# Reshaping a nanobody against an FMN reductase-like protein

The starting design is a 113-residue nanobody that sits across a strand of an NADPH-dependent FMN reductase-like domain-containing protein and reaches the neighbouring loops and helices. All the complexes here are models, and every binding outcome is a prediction drawn from them.

Target: MAQLSALALVCTLSPSPTPSSSETMARHVLAELEKHDVRTSSVRVVDYDVAPGVATDMGGGDQWPELRRQVLAADVVVIASPIWLGHPASVTQRVLERLNAESSETDDQGRPILYGKVGLVAVVGNEDGAHKVTADVMQGLNDVGFTLPAQGGTYWVGEAMQKVDYQDLEGIPEIVATTTANAARNAAHLARTLREVEYPAP

Starting nanobody: DVQLVESGGGLVQPGGSLRLSCAASESIVGLYPMAWYRQGPGEQRELVAVILTTDKALYADSVKGRFTISRDNAKNMVYLLMSNLRPEDTAVYYCNRMYTGPWGQGTQVTVSS

A model of the two together, with the target as the first chain:
């Protein structure tokens, strides 16, 4: 296995190709990962019919299995979420619930199947709540087997009534650029390390 | 790293058609959503079409009914069939997975009378 890969799950509420600040922030994280020789891709989750449930396939037209395939192929997974009412978007929570099915899946060595994967969280909104969303998503990712790097979150919060969204900015704010670069560097380091020295089998 | 090479652009009259092609250096076309973007003079790059791994296609309002995205997984190719072209479709067209850079050189489409 030569090159690491990363997948962004963009949890915005509008389907492609509607512009999205969460997608814009995800692209910035992926661009920083590319500097560390990580191949990247993204999906907007609402472009798929993701049924509620806690199994790997809920049947009946559930398209989570296709997103699951992409998650399992990635070494780094970025969860990009807006803030709504102080919480992760409903799409973000749906992704976490669907990932819970992996808690009972194991590899050939008996390790939980998500062990060795690194999680990153990118949060964007125009209201307070970035750290709460980050904490909720990090806990969910860790519970299902992801490893979180040091400083593995980045966020931008605009002000209500300013009529400026992250996607409207002329460039990356310097603080966001710094935290994004730190998160990507540490995620790539950690993912490479976990590929070389795997978690022990239970 | 994956290389993406766009081709098939050119000069065309309003109302005309072109088929753009995108060749990927690795077998990725069936594994990820693939997209066409365009960038007109002095404009930001915009997403115009997406084909999901489920074969569902999504289009920007400005091109719906005129453009068709498709792919051939065996040949590792993505296509954009553009019909009923308008002067505002003039742009450099890029193919990629749904992420920022690196970008290929793109292929120029010019629609003028």
């Amino acid at each position: 296995m030569a090159q690491l890969s990363a997948l962004a799950l963009v949890c915005t509420l509008s389907p492609s190709p509607t512009p999205s600040s969460s997608e814009t922030m995800a692209r910035h994280v992926l661009a920083e990962l590319e500097k560390h020789d990580v191949r990247t891709s993204s999906v907007r989750v609402v472009d798929y019919d993701v049924a509620p449930g806690v199994a790997t396939d809920m049947g009946g037209g559930d398209q989570w299995p296709e997103l699951r395939r992409q998650v399992l192929a990635a070494d780094v997974v970025v969860i990009a979420s807006p803030i709504w009412l102080g919480h992760p978007a409903s799409v973000t929570q749906r992704v976490l619930e669907r990932l819970n099915a992996e808690s009972s899946e194991t590899d050939d060595q008996g390790r939980p199947i998500l062990y060795g994967k690194v999680g990153l969280v990118a949060v964007v909104g125009n209201e307070d709540g970035a750290h709460k969303v980050t904490a909720d998503v990090m806990q969910g990712l860790n519970d299902v087997g992801f490893t979180l790097p040091a400083q593995g979150g980045t966020y931008w919060v605009g002000e209500a009534m300013q009529k400026v969204d992250y996607q409207d900015l002329e460039g990356i704010p310097e603080i966001v650029a710094t935290t994004t670069a730190n998160a990507a560097r540490n995620a790539a380091h950690l993912a490479r390390t976990l590929r070389e020295v795997e978690y022990p089998a239970p | 790293d994956v290389q993406l090479v766009e081709s098939g652009g050119g000069l065309v009259q309003p109302g005309g058609s072109l088929r753009l092609s995108c060749a990927a250096s690795e077998s990725i076309v069936g594994l990820y959503p693939m997209a066409w973007y365009r960038q007109g003079p002095g404009e930001q790059r915009e997403l115009v079409a997406v084909i999901l791994t489920t074969d569902k296609a999504l289009y920007a309002d400005s091109v719906k009914g005129r453009f068709t995205i498709s792919r051939d997984n065996a040949k590792n190719m993505v296509y954009l069939l553009m019909s009923n072209l308008r002067p505002e479709d003039t742009a450099v067209y890029y193919c990629n997975r749904m992420y920022t850079g690196p970008w290929g050189q793109g292929t120029q489409v010019t629609v003028s009378s």

Numbering is sequential along each chain, not an antibody scheme. In CDR1, Glu26 forms a salt bridge with target Arg39, while Tyr32 and Pro33 rest on target Ser41 and Val43. CDR2 gathers around target Asp47, Tyr48 and Glu66, and Arg97 in CDR3 hydrogen-bonds to the backbone of target Thr40.

Each candidate substitutes nanobody residues in the working design, the best so far, and is compared with it.

## Methionine 98 to tyrosine

This CDR3 substitution ranks lower, so methionine stays. Met98 only grazes target Ser16, Glu23 and Ser42. Tyrosine adds a hydrogen bond to that serine at position 16, and binder Leu31 settles against target Arg69, so the contacts do not explain the drop.

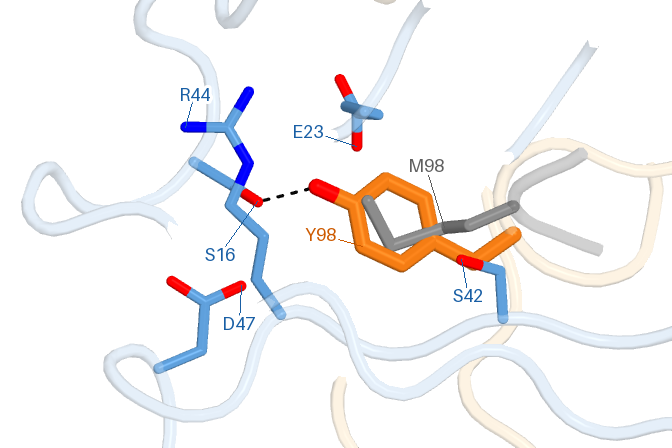
Methionine 98 to tyrosine near target Ser16, Glu23 and Ser42, with the old side chain gray, the new one orange and target residues blue. These views use one predicted model apiece and draw its polar contacts as dashes; the text follows the consensus of the predictions, so the two can differ.

## Threonine 54 to isoleucine

This CDR2 substitution is expected to enhance affinity and enters the working design. Threonine leans only on target Tyr48, whereas isoleucine also reaches target Gln63 and Glu66. The longer branched side chain plausibly helps here by covering the carbon-rich stems of those polar residues.

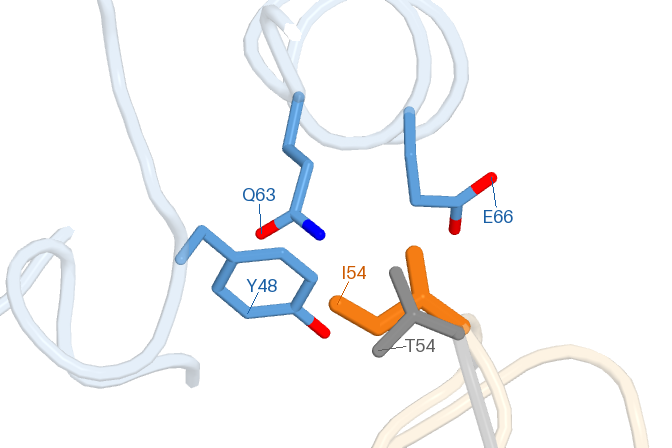
Threonine 54 to isoleucine beside target Tyr48, Gln63 and Glu66.

## Isoleucine 54 to serine

Serine is predicted to be severely damaging, and Ile54 stays. No reliable complex emerges. Serine lacks the branch that isoleucine and threonine share, and may be too small to brace against target Tyr48.

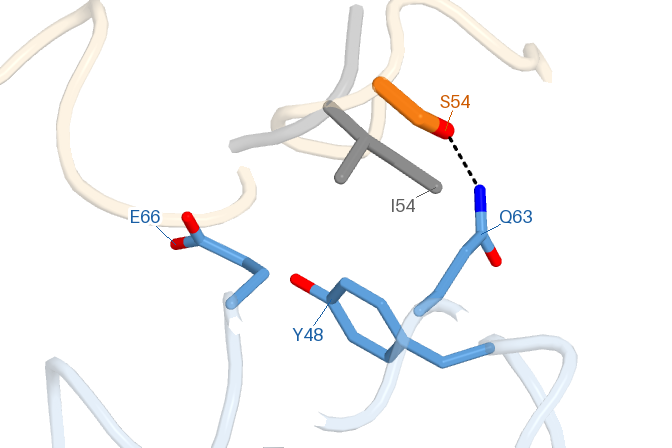
Isoleucine 54 to serine beside target Tyr48, Gln63 and Glu66.

## Proline 33 to aspartate

This candidate ranks far higher and becomes the working design. In CDR1, Pro33 lies against target Val43; aspartate instead touches target Tyr48 and hydrogen-bonds to it. New backbone hydrogen bonds also link binder Thr53 to target Tyr48 and binder Met98 to target Ser42. A carboxylate is a good partner for a tyrosine hydroxyl, and this anchor may help seat the other loops.

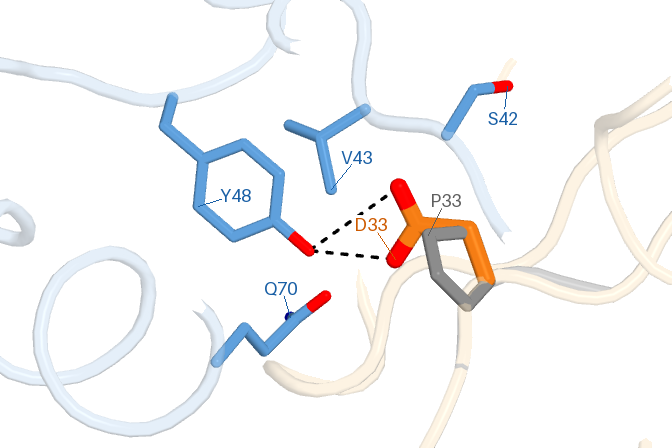
Proline 33 to aspartate near target Ser42, Val43 and Tyr48.

## Glutamate 26 to valine, isoleucine 54 to methionine, tyrosine 99 to glutamate, threonine 100 to valine

The set underperforms in silico and is dropped. Val26 gives up the salt bridge to target Arg39, Met54 misses target Gln63, and binder Lys56 loses its hydrogen bond to the target's Asp47 backbone.

In CDR3, where the old residues made only glancing contact, Val100 meets target Arg27 and Thr40. Glu99 forms a salt bridge with that arginine but sits near the like-charged target Glu23. The losses seem to outweigh the gains, though no single substitution can be blamed.

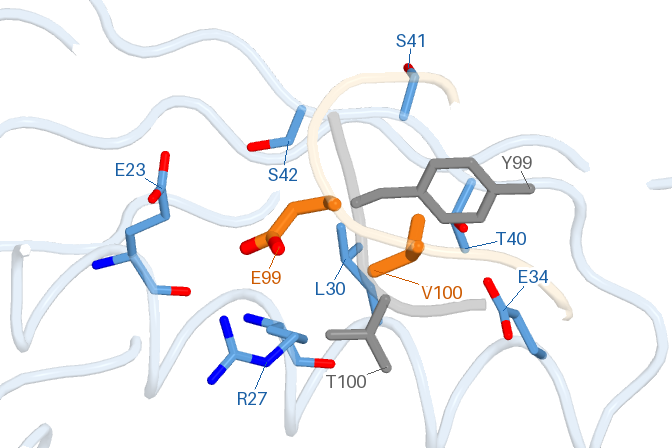
Tyrosine 99 to glutamate and threonine 100 to valine near target Glu23, Arg27 and Thr40.

## Threonine 100 to alanine

Alanine is predicted to be tolerated but brings no gain, so it is not kept. Both residues merely brush target Glu34 and Thr40, suggesting that this side chain contributes little. Binder Tyr99 gains contact with target Arg27, and binder Gly101 a backbone hydrogen bond to target Glu34, without shifting the ranking.

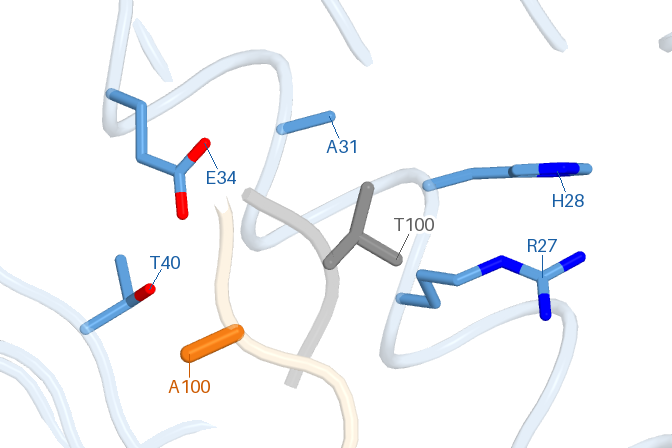
Threonine 100 to alanine near target Arg27, Glu34 and Thr40.

## Leucine 52 to tyrosine, isoleucine 54 to valine, methionine 98 to aspartate, glycine 101 to tyrosine

This candidate ranks far worse and is set aside. With no dependable placement, its contacts cannot be read. It alters two CDR2 residues that cover target Tyr48 and may bring an acid near target Glu23, but neither possible cause is isolated.

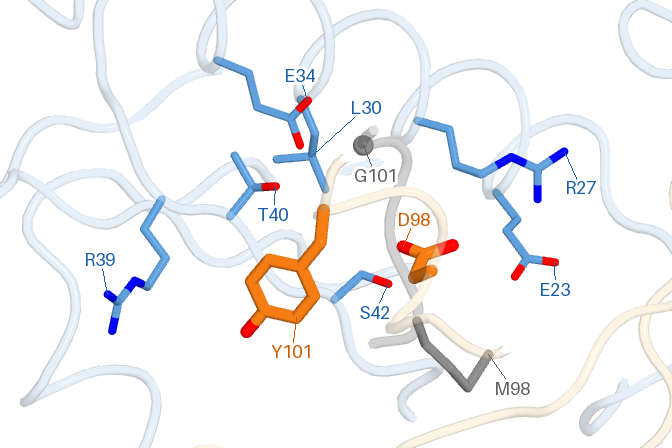
Methionine 98 to aspartate and glycine 101 to tyrosine, laid onto the earlier design's pose near target Glu23, Glu34 and Ser42.

## Isoleucine 54 to proline

Proline is expected to reduce affinity sharply, so isoleucine remains. The model finds no convincing fit. Proline's ring constrains the backbone and probably cannot reproduce isoleucine's contact with target Tyr48, Gln63 and Glu66.

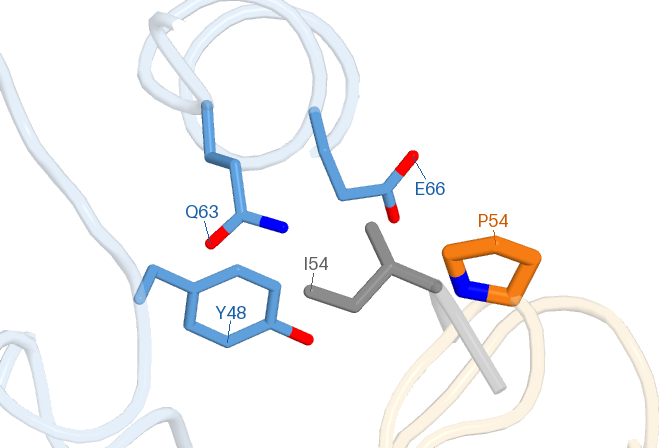
Isoleucine 54 to proline beside target Tyr48, Gln63 and Glu66.

## Glycine 101 to phenylalanine

The ranking is essentially unchanged, and glycine stays. Where glycine hardly meets target Glu34, phenylalanine lies against it and target Ala31, and adds a backbone hydrogen bond to the glutamate. This edge of the interface appears to have room for a ring without rewarding it.

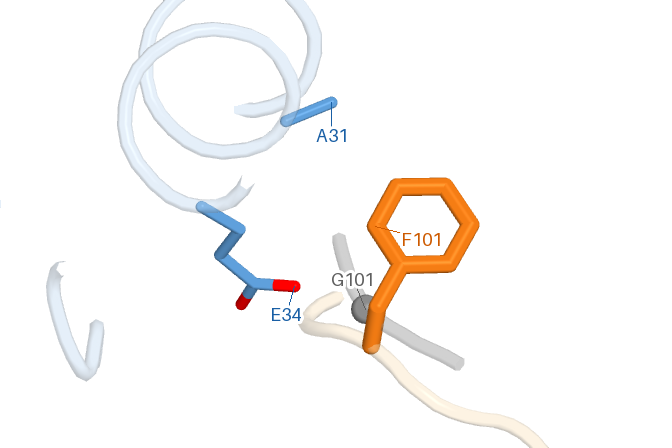
Glycine 101 to phenylalanine beside target Ala31 and Glu34.

## Aspartate 33 to tyrosine, leucine 52 to asparagine, lysine 56 to histidine, tyrosine 99 to glutamine

Together these are predicted to be highly damaging, and none is kept. No trustworthy complex forms. Binder Asp33, Leu52 and Lys56 all engage the target's Asp47–Tyr48 patch, so replacing them at once may undo that hold, although their separate effects are unknown.

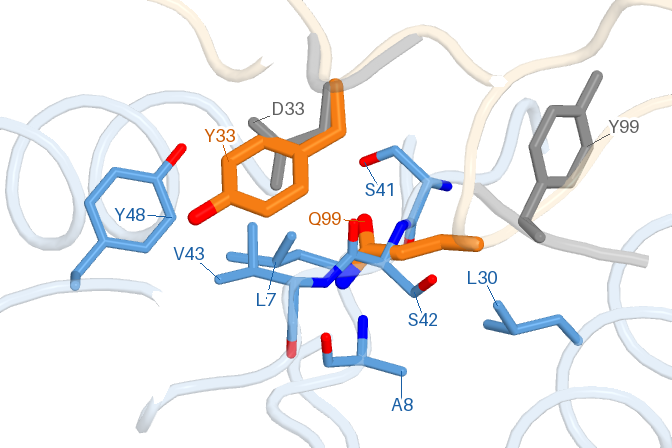
Tyrosine 99 to glutamine and aspartate 33 to tyrosine, laid onto the earlier design's pose near target Leu30, Ser42, Val43 and Tyr48.

## Methionine 98 to arginine

Arginine ranks about level with methionine and is not adopted. It keeps the backbone hydrogen bond to target Ser42, adds a hydrogen bond to target Ser16, and forms salt bridges with target Glu23 and Asp47. It also approaches target Arg44, where repulsion may cancel the benefit.

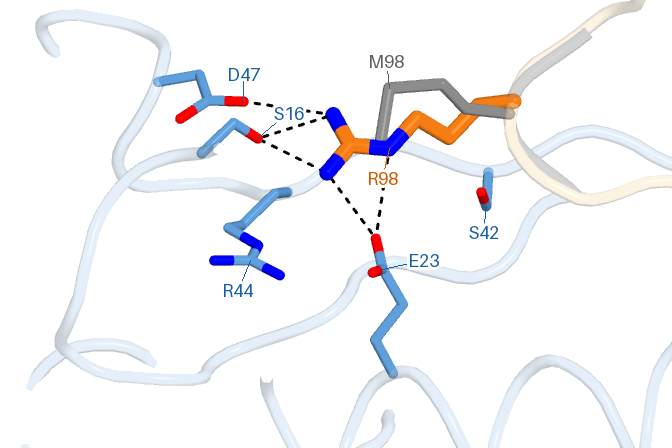
Methionine 98 to arginine among target Ser16, Glu23, Ser42, Arg44 and Asp47.

## Threonine 53 to proline, methionine 98 to tyrosine, tyrosine 99 to methionine, threonine 100 to alanine

This combination outperforms the working design in silico and replaces it. Tyr98 hydrogen-bonds to target Ser16 and Glu23 and retains the backbone bond to target Ser42. Unlike the loosely placed tyrosine before it, flexible Met99 nestles against target Glu23, Ala26, Arg27 and Ser42, with a backbone hydrogen bond to the arginine.

Pro53 forfeits threonine's hydrogen bonds to target Tyr48 and Glu66 but still rests on the glutamate, while Ala100 stays peripheral. Binder Asp33 now touches target Val43 and nears the like-charged target Asp47. No one substitution can take the credit. Tyr98 ranked lower on its own in the starting design, so its value probably depends on its surroundings.

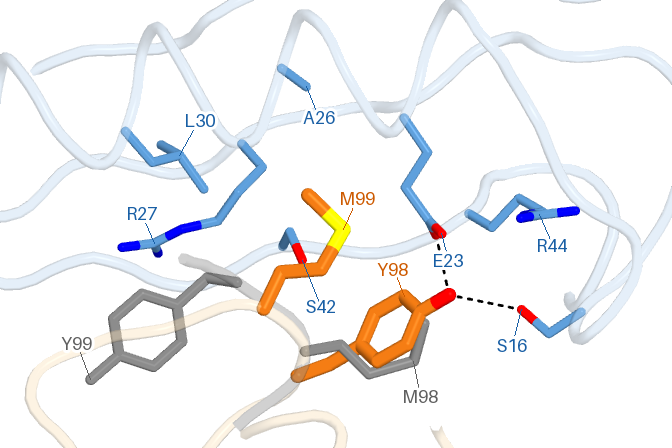
Tyrosine 99 to methionine and methionine 98 to tyrosine near target Ser16, Glu23, Ala26, Arg27 and Ser42.

## Proline 53 to leucine

Leucine ranks worse, and Pro53 stays. It keeps contact with target Glu66 and restores a backbone hydrogen bond to target Tyr48. However, binder Leu31 no longer rests against target Arg69, nor binder Asp33 against target Val43. Proline may hold CDR2 in a shape that helps seat CDR1 here.

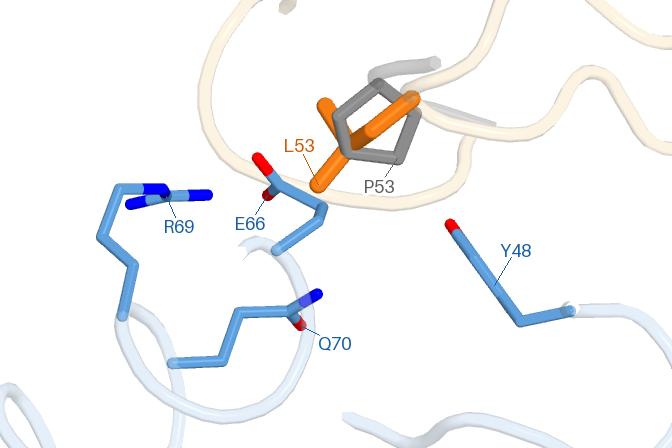
Proline 53 to leucine near target Tyr48, Glu66 and Arg69.

## Arginine 97 to serine

This substitution is expected to reduce affinity and is discarded. Serine removes a positive charge near target Arg39, but also loses the hydrogen bond to the target's Thr40 backbone. Binder Tyr98 and Met99 lose their backbone bonds too, suggesting that the long arginine steadies CDR3.

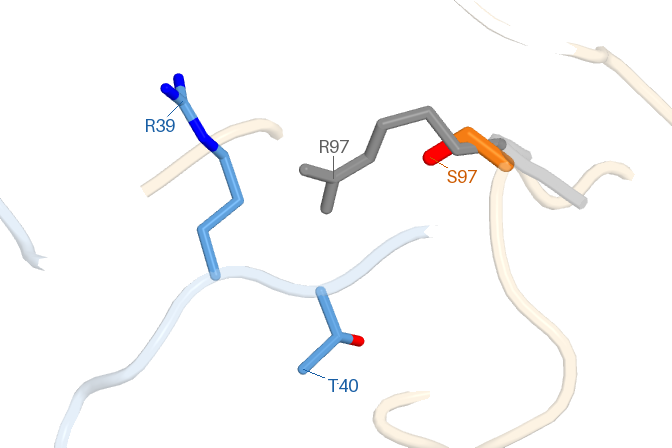
Arginine 97 to serine beside target Arg39 and Thr40.

## Aspartate 33 to leucine, leucine 52 to isoleucine, tyrosine 98 to tryptophan, glycine 101 to arginine

The candidate ranks far lower, leaving the working design unchanged. Its placement is too uncertain to interpret. Leucine cannot make Asp33's hydrogen bond to target Tyr48, and tryptophan lacks Tyr98's hydroxyl, but any of the substitutions could contribute.

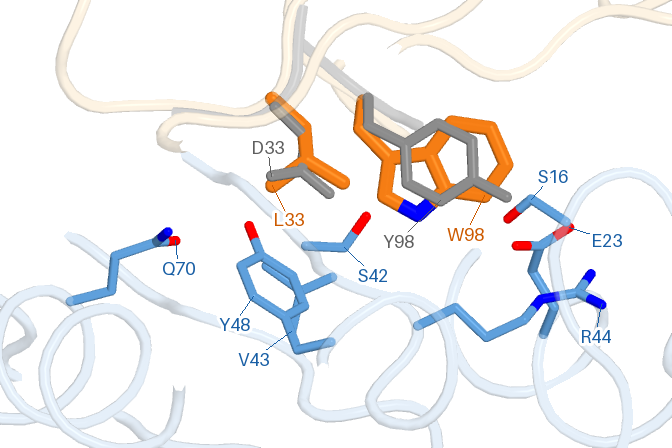
Tyrosine 98 to tryptophan and aspartate 33 to leucine, laid onto the earlier design's pose near target Ser16, Glu23, Val43 and Tyr48.

## Isoleucine 54 to threonine

The reversion is predicted to be tolerated, with no gain, so Ile54 stays. Threonine keeps target Tyr48 but lets go of target Gln63 and Glu66, and binder Met99 loses its backbone bond to target Arg27. Isoleucine's extra reach apparently matters less in this improved interface.

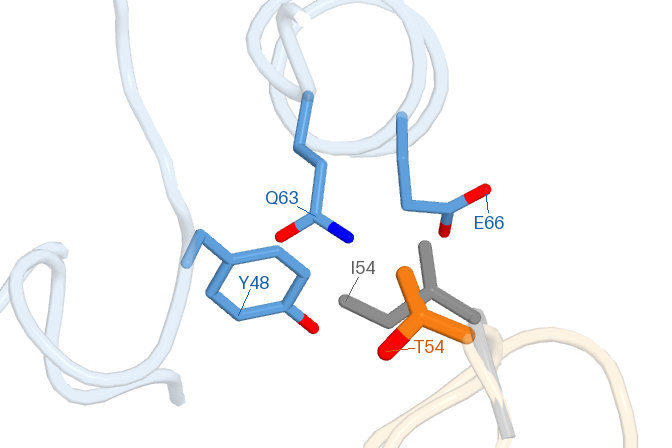
Isoleucine 54 to threonine beside target Tyr48, Gln63 and Glu66.

## What this target wants

The best design carries Asp33, Pro53, Ile54, Tyr98, Met99 and Ala100. It ranks far higher than the start, with a confidently modelled interface.

Final nanobody: DVQLVESGGGLVQPGGSLRLSCAASESIVGLYDMAWYRQGPGEQRELVAVILPIDKALYADSVKGRFTISRDNAKNMVYLLMSNLRPEDTAVYYCNRYMAGPWGQGTQVTVSS

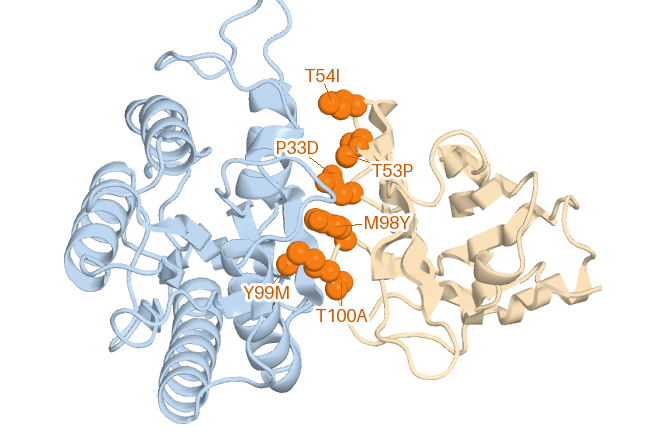
The final complex, with the target pale blue, the nanobody pale orange and side chains that differ from the start as orange spheres.

The predictions favor a firm hold on target Tyr48, with a hydrogen-bonding aspartate at binder position 33, leucine alongside at 52, and a branched side chain at 54, either isoleucine or, in the final setting, threonine. Proline at 53 is preferred to leucine.

In CDR3, they favor Arg97 reaching the target's strand, with a hydroxyl-bearing Tyr98 and a flexible, nonpolar Met99 together covering the region around target Glu23 and Ser42. Binder positions 100 and 101 look more forgiving.

They argue against serine or proline at binder position 54 and serine at 97, and suggest caution over replacing several residues around target Tyr48 at once. Extra salt bridges or rings at the interface edge do not by themselves raise predicted affinity.